The site on this target, a PemK/MazF family toxin from Pediococcus pentosaceus, posed a problem of mixed chemistry. Arginines and threonines lay beside nonpolar side chains and an accessible strand backbone, so a binder had to cover greasy surface while finding partners for any polar groups it took out of water. All structures and binding effects described here came from computer prediction, and none was measured at the bench.

Target sequence: MAEIKRGDIYYVRLKKTGNHIQEGVRPCLVIQNDKGNEHSPNTIVAPITTAIKNKLATHVRIPYGRAIRGTILCEAVVTISKNSILKNRKSDHLSEETMSKVDEALKISVGL

Starting binder, a nanobody numbered sequentially along its chain: QVQLVESGGGVVQPGRSLRLSCAASGSVSNIDLMGWYRQAPGKQRELVASIFVGDGETNYADSVKGRFTISRDNSKNTMYLQMNSLKPEDTAVYYCYALAGSEDSDDPLLLLEYWGQGTQVTVSS

Co-folded model of the target and the binder:
């Protein structure tokens, strides 16, 4: 697999970890720093969904025109094994502008 | 919602060929991608080949490129894996795989994995 980078979107096998994210395969945004991505068997991701009931300050909408559409859930970050990433499924990479919004949403999510 | 049934496994000598088949039934219109995984004893399950239902784009593991060919017959909802020039290293349980949208989810981004029961392929003298 090509090296995983912060800002990449991959389809990831997620296990149910609560009442907010269903078990299954869905697109996820890589948010772990790239030193961690290079050196760890794990990474950190935020799931993407189109099923938003109540908007939160931790939600970042992906701009129209990208291969993946939806809302990034920066409050639902999870550590995954790189083995959970589907190698045969299309990926995307977000712009610096969108990642700046993700940065702000992550700060809110963790109380910074 | 999707059922997958494999056939065609067996024991063959090195250099020979086998053809695996996988028949899909149930909610087949929701299938996005089909493929084959394999798992040898003591190893992790690995992707062998896949094919997108929409445009027919295929992907292969490096270890099988040039030897294996995946194809699909849309009229029968059946996928095939032609395995030529088999090697002892190809010995594994081969699983049919499908990735499909859920009928029960209101999120079209959520995909579900479906697995066949597996068929044994053994390549030995």

In the starting model, the binder's CDR3 loop ran along the target strand carrying V25 and R26, reaching target R13 on one side and T49 and T50 on the other. Residues from CDR1, CDR2 and the framework gathered around target N88 and R89. Each trial was compared with the parent sequence, meaning the best design up to that point.

## Trial 1: F52E+D107T

The F52E+D107T change seemed to hurt predicted binding badly. In the parent sequence, binder F52 in CDR2 had rested against target R89. Binder D107 in CDR3 had formed a salt bridge with target R26, hydrogen-bonded to T49 and T50, including the T50 backbone, and packed against T49 and A51. The variant could not be placed reliably, and this trial alone could not separate the two mutations.

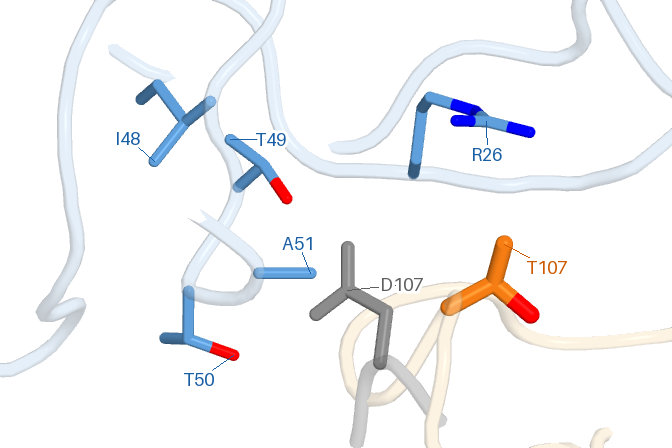
D107T beside target R26, T49, T50 and A51, with the old side chain in gray, the new one in orange and target residues in blue. These views use one predicted model apiece and draw its polar contacts as dashes; only those that persist from model to model count as bonds in the text.

## Trial 2: D107M

Per the model, D107M probably lowered affinity sharply. No trustworthy complex emerged. Methionine has no charge to offer target R26 and is a poor hydrogen-bond partner for threonines, so the loss of the aspartate's polar network was a likely cause.

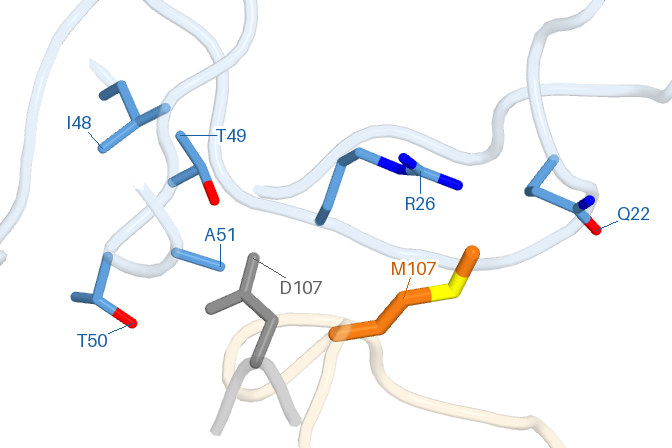
D107M with target Q22, R26 and I48 through A51.

## Trial 3: L111N

The L111N variant was predicted to lose much of its affinity. Binder L111 in CDR3 had leaned on target Y11 while its backbone hydrogen-bonded to that of target V25. With asparagine, the binding mode became uncertain. The backbone could still bond in principle, which suggested that nonpolar side-chain packing helped hold it in position.

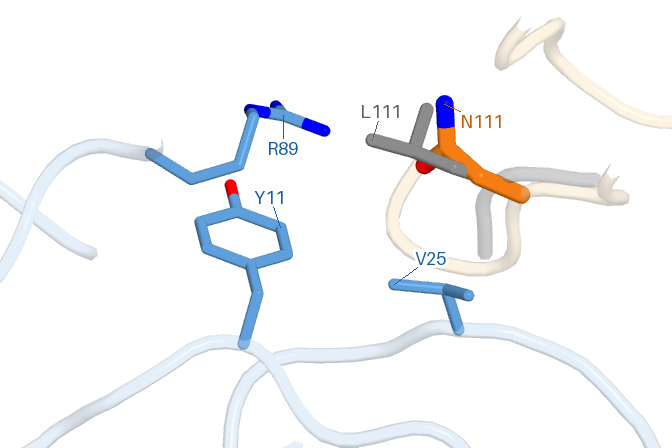
L111N with target Y11, V25 and R89.

## Trial 4: L109M+L110Y

The L109M+L110Y change appeared to do serious harm to modelled binding. Within CDR3, L109 had nestled among target P27, I48, T49 and T50, and L110 had lain over target Q22, G24 and R26. No dependable pose remained to show whether the flexible methionine, the bulky tyrosine or both were responsible.

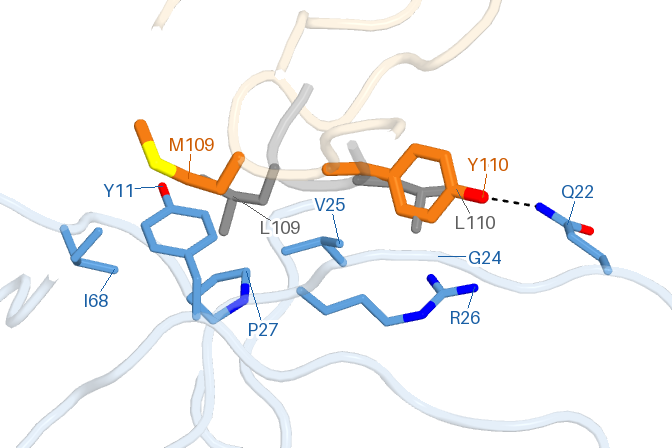
L109M+L110Y with target Y11, Q22, G24 through P27 and I68.

## Trial 5: L109D

According to the model, L109D probably reduced affinity. The aspartate gained hydrogen bonds to target T49 and T50 but gave up the leucine's packing on P27 and I48. Binder D107 also lost its bond to the T50 backbone and its packing on T49, and binder S50 no longer packed against target N88. The new carboxylate may have competed with D107 while leaving nonpolar surface uncovered.

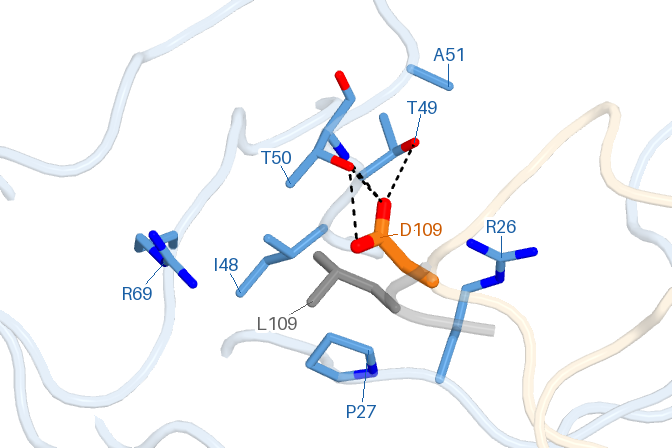
L109D with target R26, P27, I48 through A51 and R69.

## Trial 6: F52H+L111D

The F52H+L111D variant was expected to bind far more weakly. It altered the binder's contacts with target R89 and Y11 together, and its placement was unreliable. A charge at binder position 111 plausibly suited that spot no better than asparagine had, although the histidine could also have contributed.

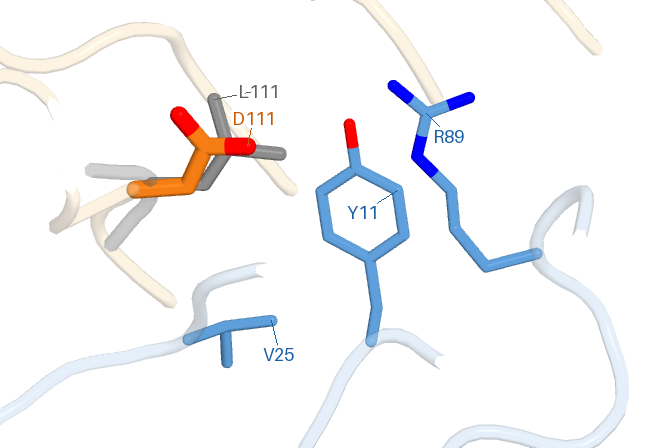
L111D, overlaid on the earlier design's pose, with target Y11, V25 and R89.

## Trial 7: D107H

The D107H change seemed very damaging in the prediction. The model found no convincing arrangement. Histidine can hydrogen-bond, but it is larger than aspartate and lacks a negative charge for target R26, so polarity alone was apparently insufficient here.

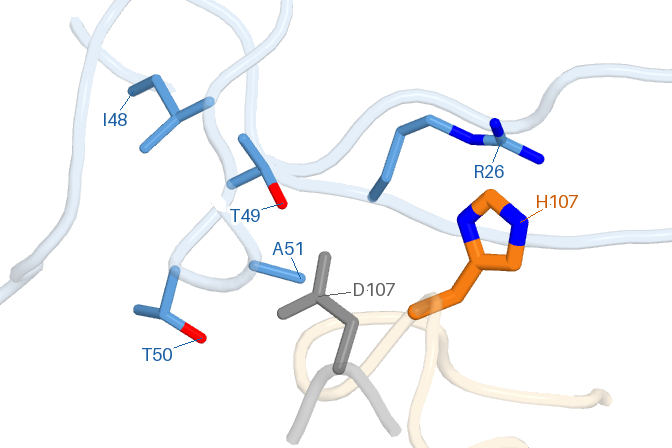
D107H with target R26 and I48 through A51.

## Trial 8: L109Y

By the model's estimate, L109Y probably weakened binding. Tyrosine kept the leucine's partners, reached on to target I68 and R69, and hydrogen-bonded to the R69 backbone. The added contacts did not explain the decline. The ring may have fitted less comfortably, a reminder that touching more of a target need not improve a design.

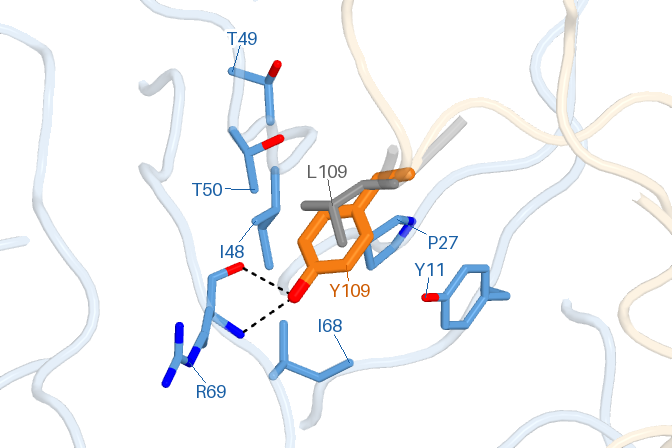
L109Y with target Y11, P27, I48, T49, T50, I68 and R69.

## Trial 9: F52S+D107A

The F52S+D107A variant was predicted to lose affinity. Binder S52 made no consistent contact, and binder A107 only grazed target Q22, leaving the aspartate's network undone. Either loss could have mattered. The decline was milder than with the other replacements of D107, perhaps because a small side chain was easier to accommodate than an ill-fitting larger one.

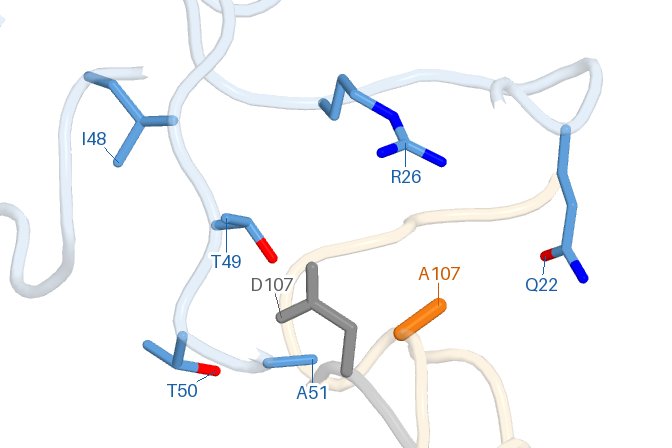
D107A with target Q22, R26 and I48 through A51.

## Trial 10: E113F

The E113F change looked highly detrimental to computed binding. Binder E113 in CDR3 had formed a salt bridge with target R13 and packed against R13 and V25. Phenylalanine can stack on arginine but cannot balance its charge, which may be why no credible pose was found.

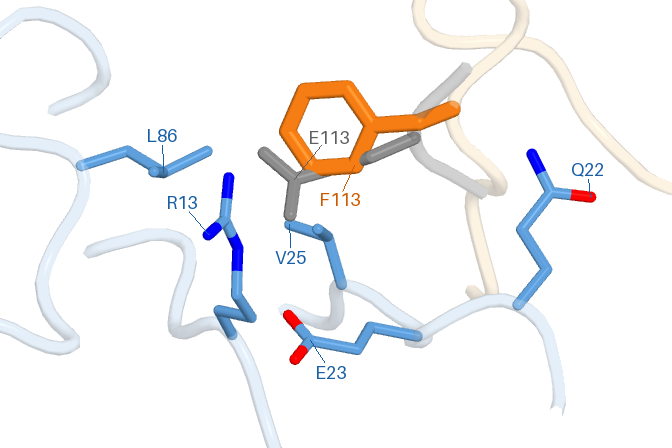
E113F with target R13, Q22, E23, V25 and L86.

## Trial 11: L111W

Per the model, L111W probably cut affinity steeply. The complex was again poorly defined. Tryptophan is hydrophobic, but its bulk beside target Y11 could have pushed the binder's backbone away from target V25. Together with L111N, this suggested that both size and nonpolar character mattered.

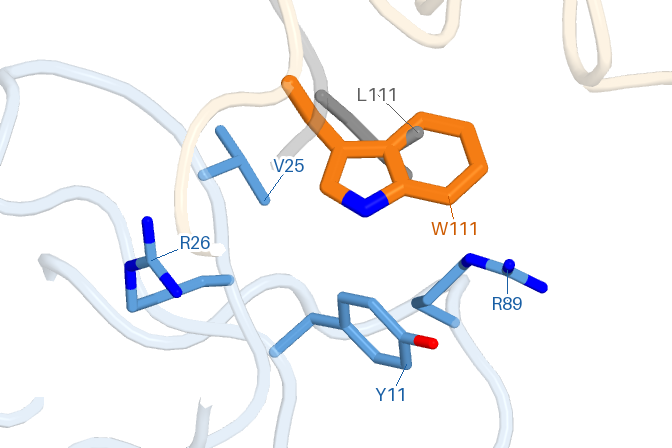
L111W, overlaid on the earlier design's pose, with target Y11, V25, R26 and R89.

## Trial 12: N59S

The N59S variant was expected to keep about the affinity of the parent sequence. Binder N59 in CDR2 had only brushed target N88, and serine did the same. With little at stake in that contact and no clear gain, the mutation was not kept.

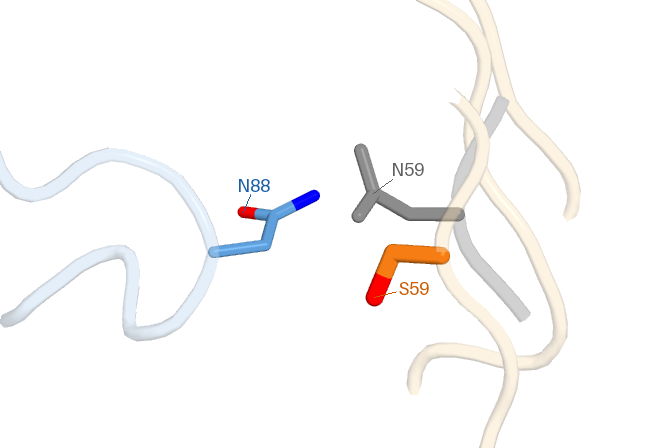
N59S beside target N88.

## Trial 13: L109F+L110D

The L109F+L110D change seemed to set predicted binding far back. It put a ring where binder L109 had met target P27 and I48, and a charge where binder L110 had covered target R26. The model could not settle on a pose. L109Y cast suspicion on the ring, but this pair did not isolate it.

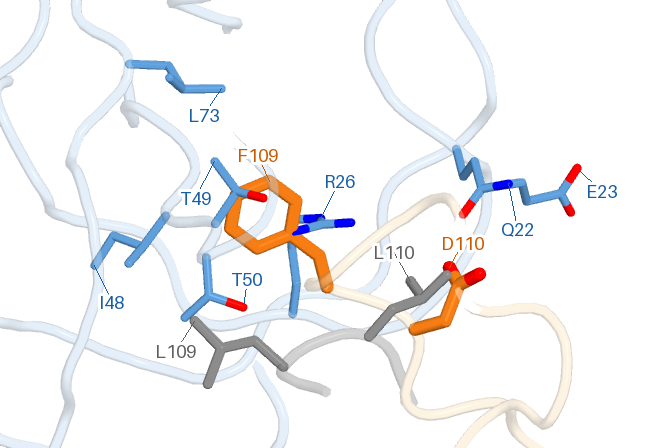
L109F+L110D, overlaid on the earlier design's pose, with target Q22, E23, R26, I48, T49, T50 and L73.

## Trial 14: F52E

According to the model, F52E probably boosted affinity. Where phenylalanine had simply packed against target R89, glutamate formed a salt bridge with it, joining binder D32 of CDR1 at the same arginine. Charge pairing apparently suited this spot better than an aromatic ring. The result also pointed to D107T as the harmful mutation in trial 1. F52E entered the parent sequence.

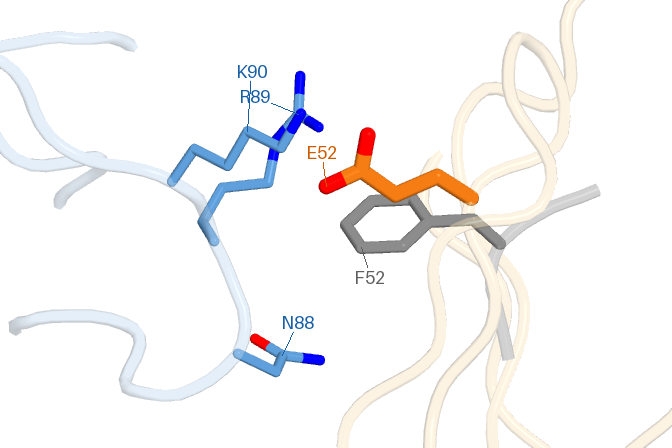
F52E with target N88, R89 and K90.

## Trial 15: L110D

The L110D variant was predicted to gain affinity. It traded the leucine's packing on target Q22, G24 and R26 for a salt bridge to R26, which binder D107 also engaged. Elsewhere, binder L33 gained packing on target R89, framework Y37 a hydrogen bond to target N88, and framework L47 contact with target K87, so some benefit may have come from a small shift of the whole binder.

L110D was carried forward alongside F52E. It made L109F the likelier culprit in trial 13, although the parent sequence had changed in between.

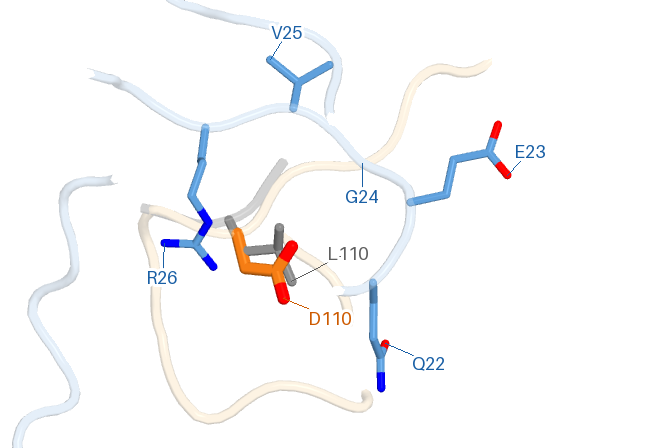
L110D with target Q22 through R26.

## Trial 16: L33I+E52T

The L33I+E52T change appeared to hurt modelled binding severely. Binder L33 in CDR1 had packed against target N88 and R89, and binder E52 had paired with R89. No reliable pose survived. Losing the salt bridge was a plausible cause, but isoleucine's different branching could also have disturbed this patch.

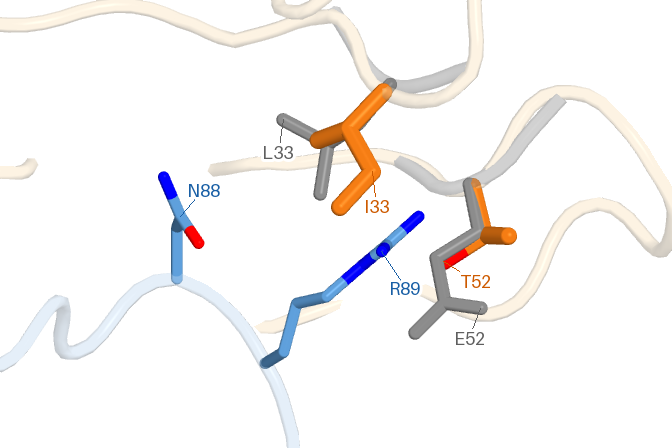
L33I+E52T, overlaid on the earlier design's pose, with target N88 and R89.

## Trial 17: D107H+L111S

By the model's estimate, D107H+L111S probably lowered affinity greatly. It removed the binder carboxylate between target R26 and the threonines, along with the leucine that now packed on both target Y11 and V25. The pose was uncertain. D107H had already been damaging alone, so the serine's own effect remained unknown.

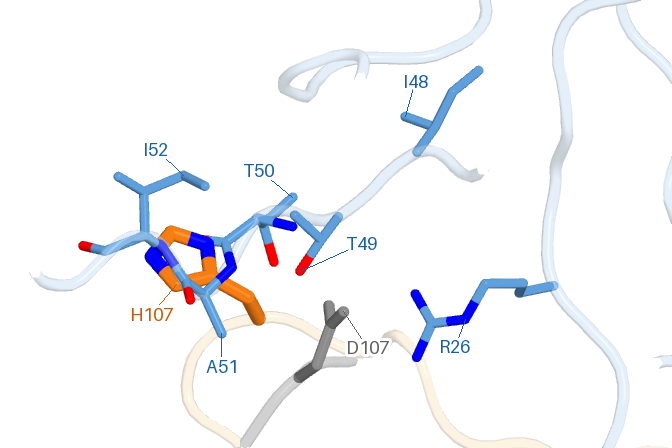
D107H, overlaid on the earlier design's pose, with target R26 and I48 through I52.

## Trial 18: G54K+S102R

The G54K+S102R variant was expected to gain affinity. Binder position 54 in CDR2 made no lasting contact before or after. In CDR3, S102 had likewise made none, and R102 only skimmed target Q22 and E23, while binder L47 lost contact with target K87. Attraction to E23 or a change in loop shape was conceivable, but the contacts did not explain the gain. Both mutations joined the parent sequence, with neither individually credited.

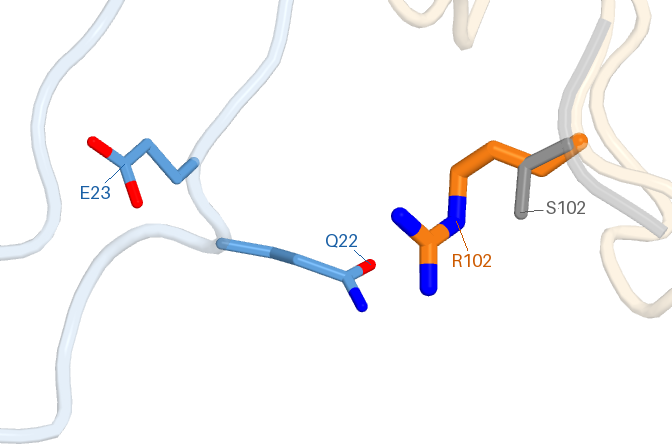
S102R with target Q22 and E23.

## Trial 19: N59H+L109I

The N59H+L109I change seemed to hurt predicted binding greatly. Binder H59 kept a hydrogen bond that N59 had by then formed with the target K87 backbone, and added packing on N88. Binder I109 touched the same residues as leucine had.

Around target N88, binder L33 lost its packing, binder Y37 switched its hydrogen bond to target R13, and binder S50 exchanged a bond to the N88 backbone for another to that residue. Binder D110 gained packing on target R26. These rearrangements did not clearly account for so large a drop, and neither mutation could be singled out.

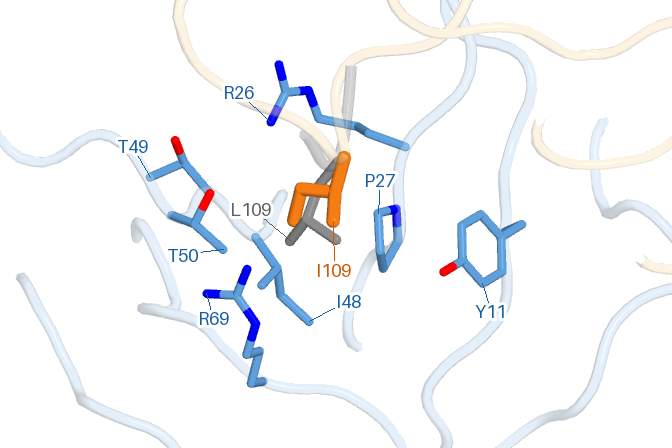
L109I with target Y11, R26, P27, I48, T49, T50 and R69.

## What the predictions favored

The best design overall came from trial 18 and carried F52E+G54K+S102R+L110D. It had a confidently modelled interface and was predicted to bind far better than the starting nanobody.

Final sequence: QVQLVESGGGVVQPGRSLRLSCAASGSVSNIDLMGWYRQAPGKQRELVASIEVKDGETNYADSVKGRFTISRDNSKNTMYLQMNSLKPEDTAVYYCYALAGREDSDDPLDLLEYWGQGTQVTVSS

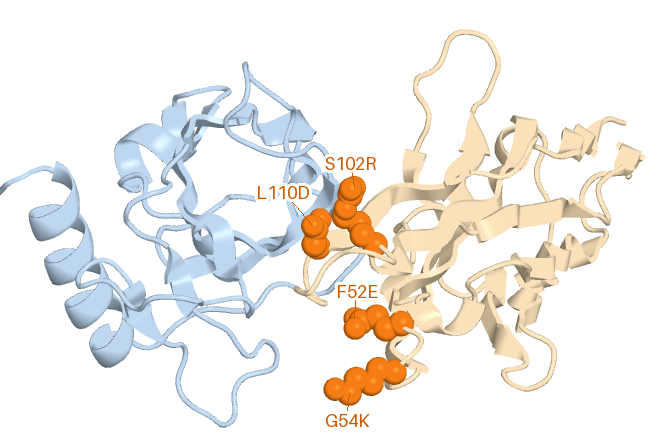
The whole final complex, with the target in pale blue, the binder in pale orange and side chains that differ from the start as orange spheres.

The predictions favored acidic side chains facing the target's arginines: binder D107 and D110 at R26, E113 at R13, and E52 beside the untested D32 at R89. D107 also bonded to target T49 and T50, and every variant that replaced it fared worse.

Between these charges, the models preferred leucine at binder position 109, against target P27 and I48, and at 111, against target Y11 and V25 with its backbone bonded to V25. Binder L99 also covered V25, while L33, Y37, L47, S50 and N59 supported the contact around target K87 through R89. K54 and R102 were favored as a pair, for unclear reasons.

The changes to avoid, according to the predictions, were removing the acids at binder positions 107 and 113 and putting polar residues or bulky rings at 109 and 111. An added acid helped where it replaced a nonpolar residue lying on an arginine, but hurt at 109, where it gave up packing on the target's nonpolar patch.